Side-chain edits in a minibinder for a Streptomyces beta-hydroxyacyl-ACP dehydratase

Target dehydratase: MLLVDRVVELVPGERVTAVKAVTLNEPWYAGIAAGTGLAYPASLVVESWGQTAGLLASAGAPETRGQVMLFGSVADAEFHSPVHPGELIEHRVTVARSLGDSVIFEGESRCGGRPVMSVARMVMAFRPAGALKEATS

Starting binder, 84 residues: MTVDELTKEILEILKAASPEGFVMVYNRLRIIVSLYRDPKFKISKDAARRMRNALKHLARMAGMEDPRLNELFDELFHEMYGVN

This is the structural model for those sequences.
């Protein structure tokens, strides 16, 4: 499922900025009781940010053809404020290091200048599709 | 079952998915578990149920209509956050 609505800026090998609009039409809001908090799940903020990183990794990288990108880990993902329906999340992702079959990203997410999340380190790995069973061991 | 054991069982079932569907659910699951292991990450039980529901929805979109998988998602979130 794509959690990125528009790329604002993309500098291959270096950085990307993208946006995600949060709406009540999203399926995980179905069946919510009236008056309940509607904060967008933190796992989806991280995933939306990670998909933005994936767009950066795919740009200008022909050697990733035929490979899948797998989430490795995230470290020091600090959440500063919640996101609610009607808000636009802006993700900013920078390449910190490329390690052959892995890339380390860092960056943040904001809503209208308000900090939402910062990530000191997200590791994503590139794997041939045929090696997926080994990656899951 | 532990979180690690439940995760392993879920991933075994997901091997029947298409490569694209596997990656979709694998990445979401890795994010969820990584956040659970972060001592700074705290959520209410209602927020945890929403994460579980979103994961179940993603698995259906990936073509995984498996009652065992849904049971494992329920057990995983019970182990992580104590939700029913």
């Amino acid at each position: 499922m794509l959690l990125v609505d528009r790329v604002v800026e993309l500098v291959p090998g270096e950085r990307v900025t993208a946006v995600k609009a949060v709406t009540l039409n999203e399926p995980w809001y179905a069946g919510i009781a009236a008056g309940t908090g509607l904060a967008y799940p933190a796992s989806l903020v991280v995933e939306s940010w990670g998909q933005t990183a994936g767009l950066l990794a795919s740009a200008g990288a022909p050697e990733t053809r035929g490979q899948v990108m797998l989430f490795g880990s995230v470290a020091d993902a600090e959440f500063h404020s919640p996101v609610h329906p009607g808000e636009l999340i802006e993700h900013r992702v920078t390449v910190a290091r490329s390690l052959g079959d892995s890339v380390i990203f860092e960056g943040e997410s904001r809503c209208g200048g308000r900090p939402v999340m910062s990530v000191a380190r997200m590791v994503m790995a590139f794997r041939p599709a045929g090696a997926l069973k080994e990656a899951t061991s | 079952m532990t979180v690690d054991e439940l995760t392993k069982e879920i991933l075994e079932i997901l091997k029947a998915a298409s490569p694209e569907g596997f990656v979709m659910v694998y990445n979401r699951l890795r994010i969820i578990v990584s956040l659970y292991r972060d001592p700074k990450f705290k959520i209410s039980k209602d927020a945890a149920r929403r994460m579980r529901n979103a994961l179940k929805h993603l698995a259906r979109m990936a073509g995984m209509e498996d009652p065992r998988l849904n049971e494992l998602f329920d057990e995983l979130f019970h182990e992580m956050y104590g939700v029913n």

The target site includes strands spanning Val68 to Phe79, a helix bearing Ser43 and Glu47, and helical patches at Pro27 and Trp28 and around Leu132. The binder meets it mainly through helix 2, the following loop and helix 3. Every structure here, like every gain, loss or lack of change, is estimated by computation rather than measured. Each trial edits the baseline, the best binder so far.

Trial 1. Problem: Binder Ser34, in helix 2, hydrogen-bonds to the backbone of target Val74. What does Ser34Met do? Solution: Predicted binding is greatly reduced, with no reliable bound structure. Methionine lacks the hydroxyl for that bond and may be too long to lie against the strand. Serine stays.

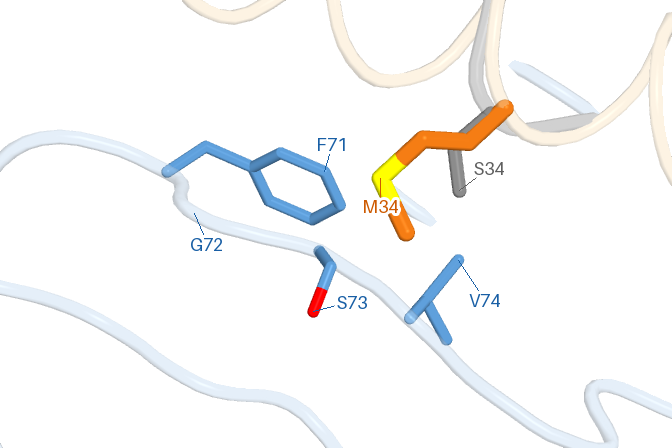
Ser34Met overlaid on the baseline pose, with the old side chain gray, the new one orange and target Phe71 to Val74 blue. Each close-up shows one of several predicted models, with close polar atoms joined by dashes; a bond that most other predictions lack is treated as absent in the text.

Trial 2. Problem: Binder Leu35, in helix 2, rests against target Ser43, Val46 and Phe79. How does Leu35Phe fare? Solution: It underperforms badly in silico and cannot be placed with confidence. Both residues are hydrophobic, so the larger, rigid ring probably fits poorly. Leucine is kept.

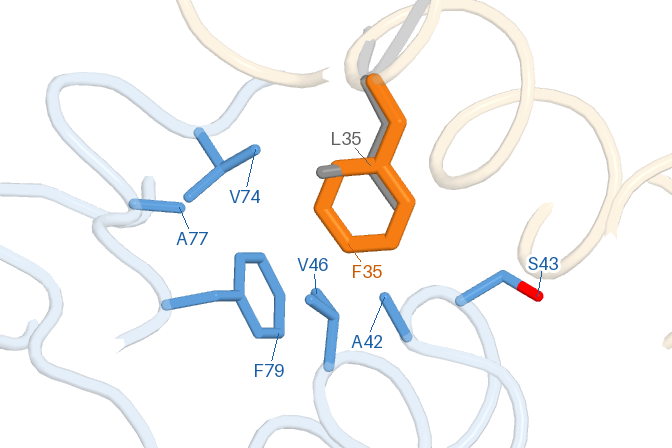
Leu35Phe overlaid on the baseline pose near target Ser43, Val46 and Phe79.

Trial 3. Problem: Binder Ser34 bonds to the target's Val74 backbone. What follows from Ser34Asp? Solution: The edit is expected to reduce affinity sharply and is dropped. No dependable pose emerges. Like methionine, aspartate is larger than serine and lacks its hydroxyl, suggesting that a small hydrogen-bond donor suits this spot.

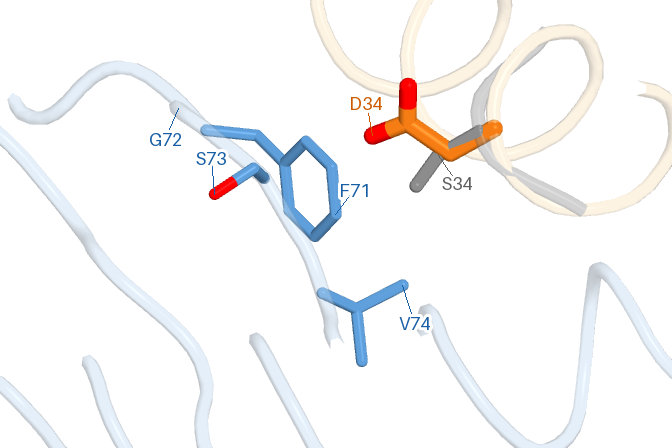
Ser34Asp superimposed on the baseline beside target Phe71 to Val74.

Trial 4. Problem: Binder Arg30, in helix 2, lies against target Phe71 and hydrogen-bonds to the Gly72 backbone. What is the effect of Arg30Gly? Solution: This is a far poorer predicted binder, with uncertain placement. Glycine removes the side chain making those contacts and may also loosen the helix. Arginine remains.

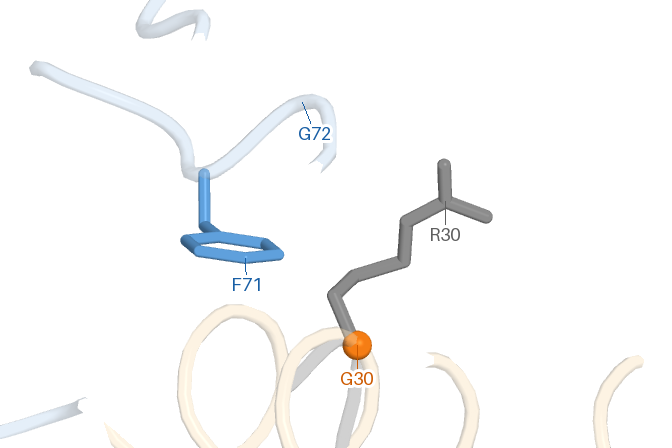
Arg30Gly overlaid on the baseline pose by target Phe71 and Gly72.

Trial 5. Problem: Binder Asn27, in helix 2, hydrogen-bonds to the target backbone at Met69 and Phe71 and touches Leu70 and Phe71. How does Asn27Met compare? Solution: Predicted binding is much reduced, and no convincing complex forms. Asparagine's amide can both donate and accept hydrogen bonds along a strand, a pairing methionine presumably cannot replace. Asparagine stays.

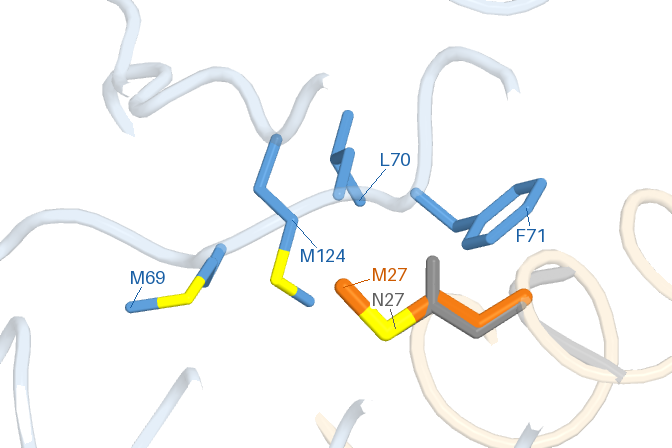
Asn27Met superimposed on the baseline near target Met69, Leu70 and Phe71.

Trial 6. Problem: Binder Phe22, in helix 2, contacts target Leu132 and Thr136. What happens with Phe22Arg? Solution: The variant underperforms heavily in silico and is set aside. Without a trustworthy pose the cause is unclear, though a positive charge may be unwelcome near target Lys133.

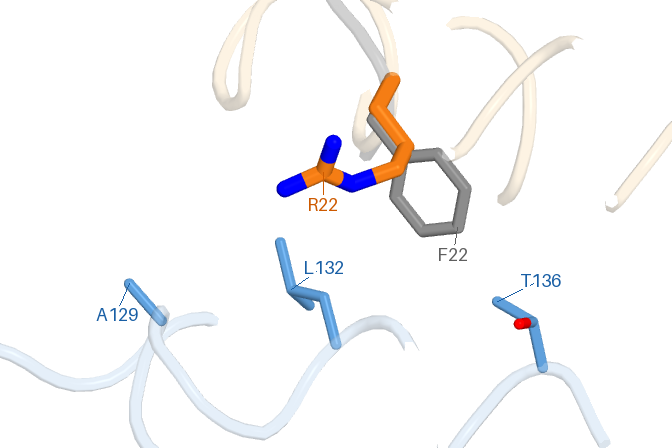
Phe22Arg overlaid on the baseline pose beside target Leu132 and Thr136.

Trial 7. Problem: Binder Lys40, in the loop, only grazes target Glu78. What does Lys40Leu change? Solution: A large reduction in affinity is expected, and the binding mode is unresolved. So slight a contact does not explain this, although the positive charge might complement the acidic target surface nearby. Lysine is retained.

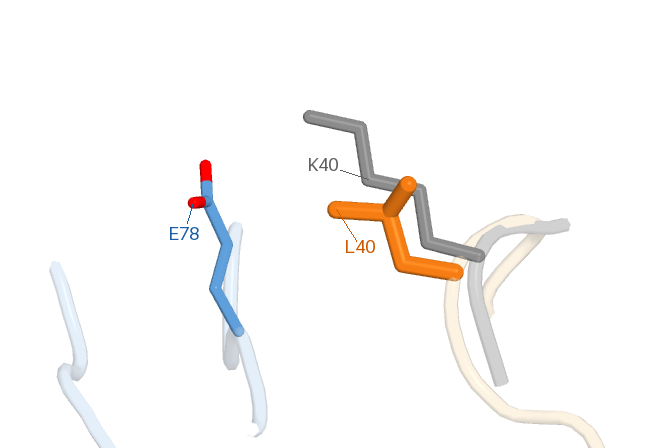
Lys40Leu superimposed on the baseline next to target Glu78.

Trial 8. Problem: Binder Tyr26, in helix 2, leans on target Leu70 and Thr136. How does Tyr26Lys perform? Solution: It is a much poorer predicted binder, lacking a credible pose. A flexible, charged chain probably covers target Leu70 less well than an aromatic ring does. Tyrosine stays.

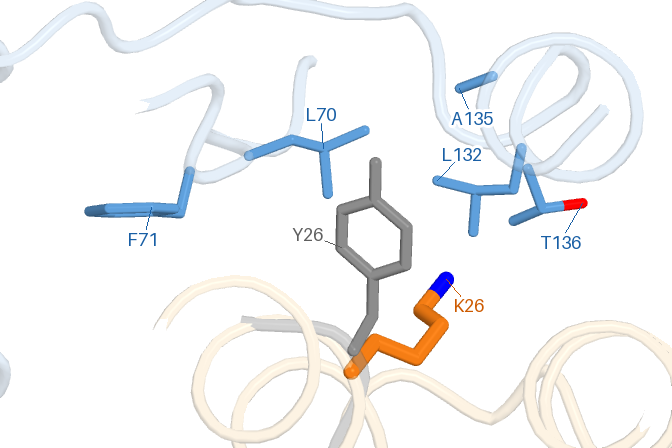
Tyr26Lys overlaid on the baseline pose among target Leu70, Leu132 and Thr136.

Trial 9. Problem: Binder Met61, in helix 3, touches target Met1. What comes of Met61Ile? Solution: Predicted binding is essentially unchanged. Isoleucine just brushes target Pro27, perhaps trading one peripheral contact for another. The baseline keeps methionine.

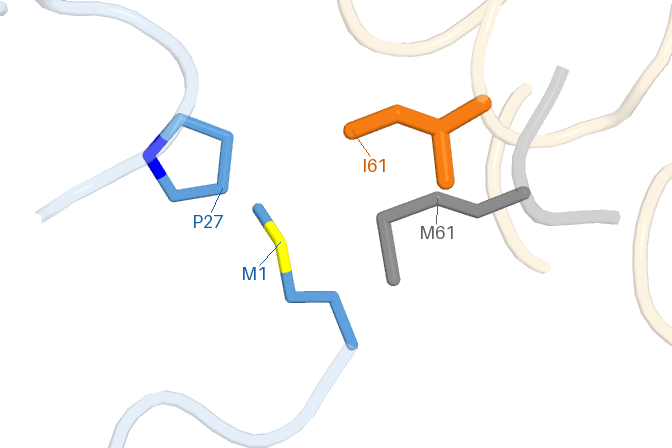
Met61Ile with target Met1 and Pro27.

Trial 10. Problem: In binder helix 2, Val23 contacts target Val68, Leu70 and Leu132, while binder Ile31 meets target Ser43, Val46, Glu47 and Phe71. What does Val23Leu/Ile31Gly do? Solution: The pair greatly underperforms in silico, giving no reliable pose, and neither edit is kept. Glycine may leave a central cavity, or leucine may crowd its neighbours; their effects cannot be separated.

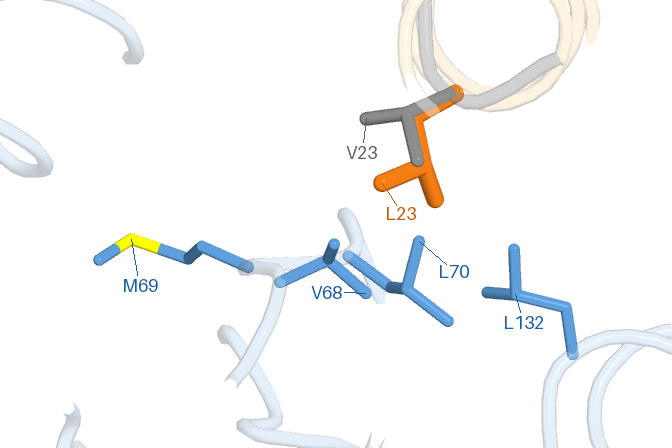
Val23Leu superimposed on the baseline near target Val68, Leu70 and Leu132.

Trial 11. Problem: Binder Phe41, in the loop, sits against target Ala42 and Phe79. How does Phe41Val fare? Solution: Predicted binding is sharply reduced, and placement becomes uncertain. The swap may alter how the loop settles in this particular sequence, but the contacts do not establish a cause. The edit is dropped.

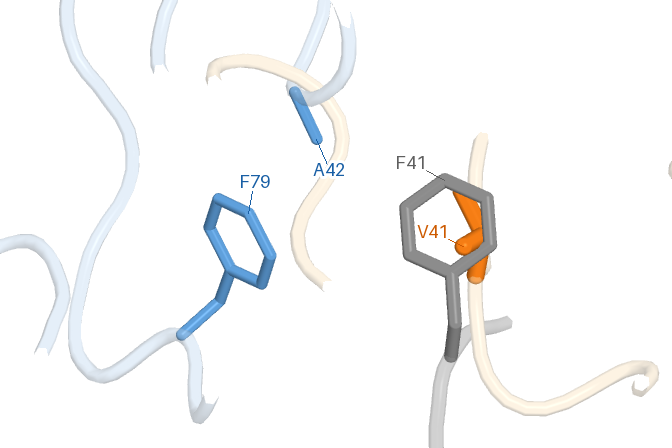
Phe41Val overlaid on the baseline pose by target Ala42 and Phe79.

Trial 12. Problem: Binder His57, in helix 3, rests on target Pro27. What is the effect of His57Thr? Solution: It outperforms the baseline in silico and is carried forward. Threonine touches both Pro27 and Trp28 of the target. Binder Met61 also reaches target Pro27, while binder Leu35 loses target Ser43. The compact side chain may let helix 3 settle more snugly on this nonpolar patch.

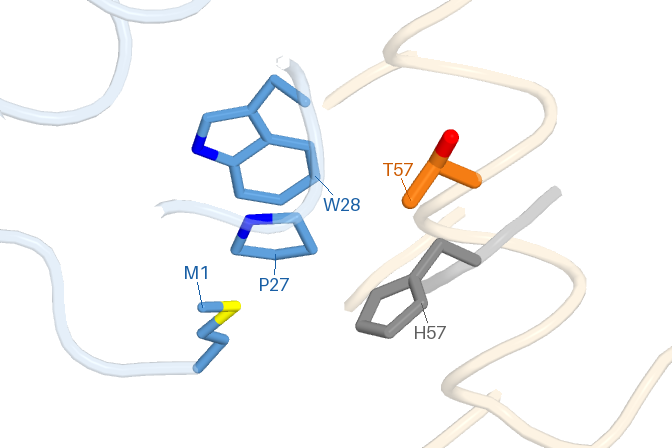
His57Thr with target Met1, Pro27 and Trp28.

Trial 13. Problem: Binder Phe22 now touches target Leu132, Lys133 and Thr136, and binder Thr57 touches target Pro27 and Trp28. What follows from Phe22Tyr/Thr57Pro? Solution: The pair is expected to reduce affinity greatly and is discarded. No dependable complex emerges. Proline could disrupt helix 3, but a role for the added tyrosine hydroxyl cannot be excluded.

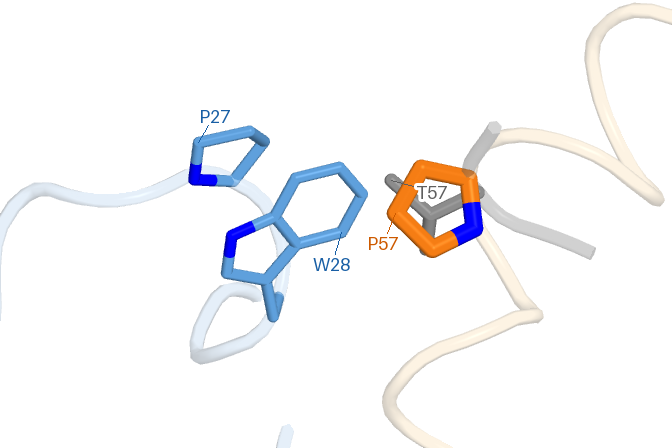
Thr57Pro superimposed on the baseline beside target Pro27 and Trp28.

Trial 14. Problem: Binder Phe41 still contacts target Ala42 and Phe79. What happens with Phe41Ala? Solution: On this baseline it gives a far poorer predicted binder, with no settled pose. Possibly nothing in this sequence makes up for the ring's lost packing. The baseline stands.

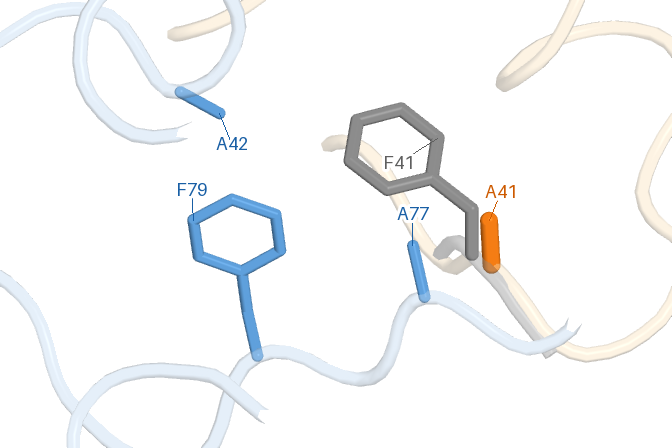
Phe41Ala overlaid on the baseline pose near target Ala42, Ala77 and Phe79.

Trial 15. Problem: Binder Phe22 lies against target Leu132, Lys133 and Thr136. How does Phe22Gln compare? Solution: Predicted binding is improved, and the edit joins the baseline. Glutamine keeps only target Leu132, but binder Tyr26 now reaches that leucine too, and binder Ser34 meets target Phe71. A neutral, flexible side chain may let helix 2 adjust without introducing arginine's charge.

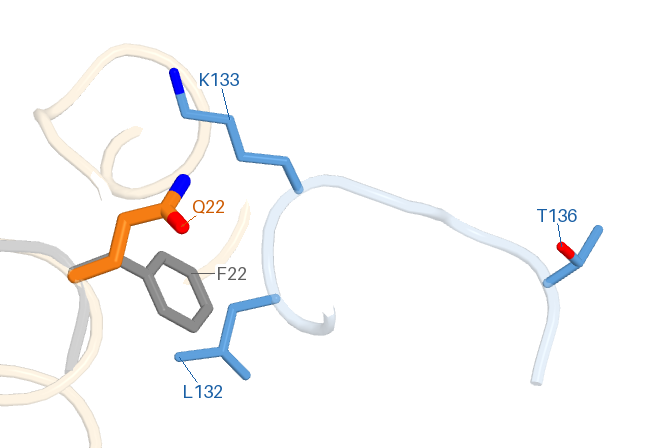
Phe22Gln with target Leu132, Lys133 and Thr136.

Trial 16. Problem: With Gln22 in the binder, its Phe41 rests on target Ala42 and Phe79. What does Phe41Ala do here? Solution: It is expected to enhance affinity and is adopted. Alanine touches target Phe79 and forms a backbone-to-backbone hydrogen bond with target Ala77. Binder Arg30, Ser34 and Leu35 gain packing on target Gly72, Val74 and Phe79, respectively. Binder Ala17 loses a backbone hydrogen bond to target Lys133, and binder Gln22 and Ser34 part from target Leu132 and Phe71. A small residue may let the loop approach the strand. Only Gln22 distinguishes this variant from that of trial 14, so the benefit appears to depend on it, though the contacts do not show how.

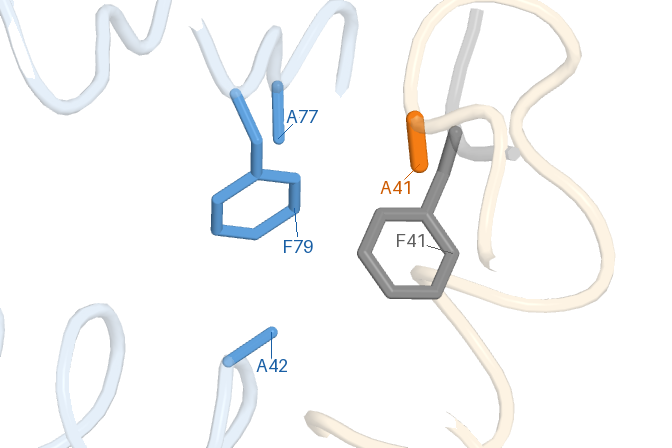
Phe41Ala with target Ala42, Ala77 and Phe79.

Trial 17. Problem: Binder Ala17, in the loop before helix 2, has no lasting target contact. Binder Arg28, in helix 2, touches target Leu44 and forms a salt bridge with Glu47. How does Ala17Leu/Arg28His perform? Solution: It is a better predicted binder and becomes the baseline. His28 hydrogen-bonds to target Ser43 and Glu47 and lies against Ser43 and Leu44, while binder Leu17 makes no persistent contact. Binder Ile32 and Leu35 gain target Ser43, binder Ser34 shifts its packing from target Val74 to Phe71, and binder Arg30 leaves target Gly72. The shorter histidine may allow a closer fit, but neither edit is tested alone.

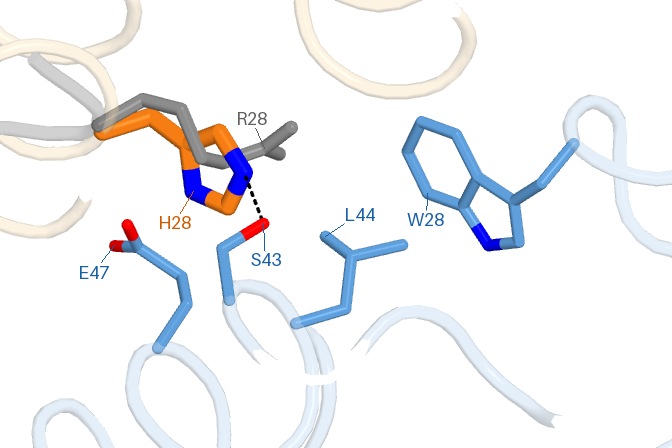
Arg28His with target Trp28, Ser43, Leu44 and Glu47.

Trial 18. Problem: Binder Tyr26 now contacts target Leu70, Leu132 and Thr136. What comes of Tyr26Leu? Solution: Predicted binding is reduced, so tyrosine stays. Leucine holds no consistent contact, and binder Val23 loses target Leu70. Taken with the lysine result, this suggests that the ring's reach and flat shape matter beyond hydrophobicity alone.

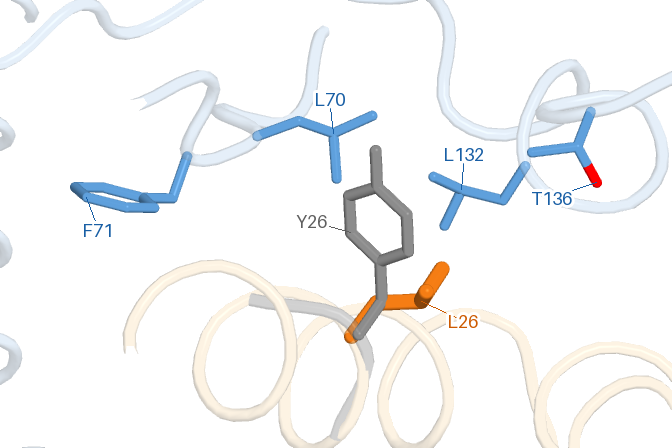
Tyr26Leu with target Leu70, Phe71, Leu132 and Thr136.

The best design overall carries Ala17Leu/Phe22Gln/Arg28His/Phe41Ala/His57Thr. It far outperforms the start in silico, and its interface is modelled with confidence.

Final binder: MTVDELTKEILEILKALSPEGQVMVYNHLRIIVSLYRDPKAKISKDAARRMRNALKTLARMAGMEDPRLNELFDELFHEMYGVN

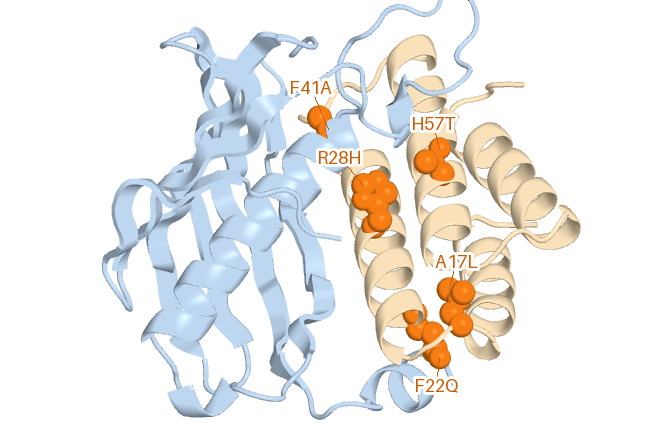
The final complex, with the target pale blue, the binder pale orange and side chains that differ from the start as orange spheres.

What does this target want from a binder? The predictions favor a helix 2 that offers polar groups to the target's strand backbone, through an amide at binder position 27 and a small hydroxyl at 34. They favor Tyr26 over target Leu70, Arg30 against target Phe71, and aliphatic Ile31 and Leu35 around target Val46. Binder His28 appears to suit target Ser43 and Glu47, although the evidence at positions 28 and 31 comes only from paired edits.

Around this core, the predictions favor a binder with neutral glutamine at 22, lysine at 40 near target Asp76 and Glu78, and compact threonine at 57 against target Pro27 and Trp28. Alanine at 41 is favored only alongside Gln22, while 61 accepts methionine or isoleucine. They disfavor bulkier residues at 34 and 35, positive charge at 22, loss of the ring at 26 or the amide at 27, and probably glycine or proline within the contacting helices.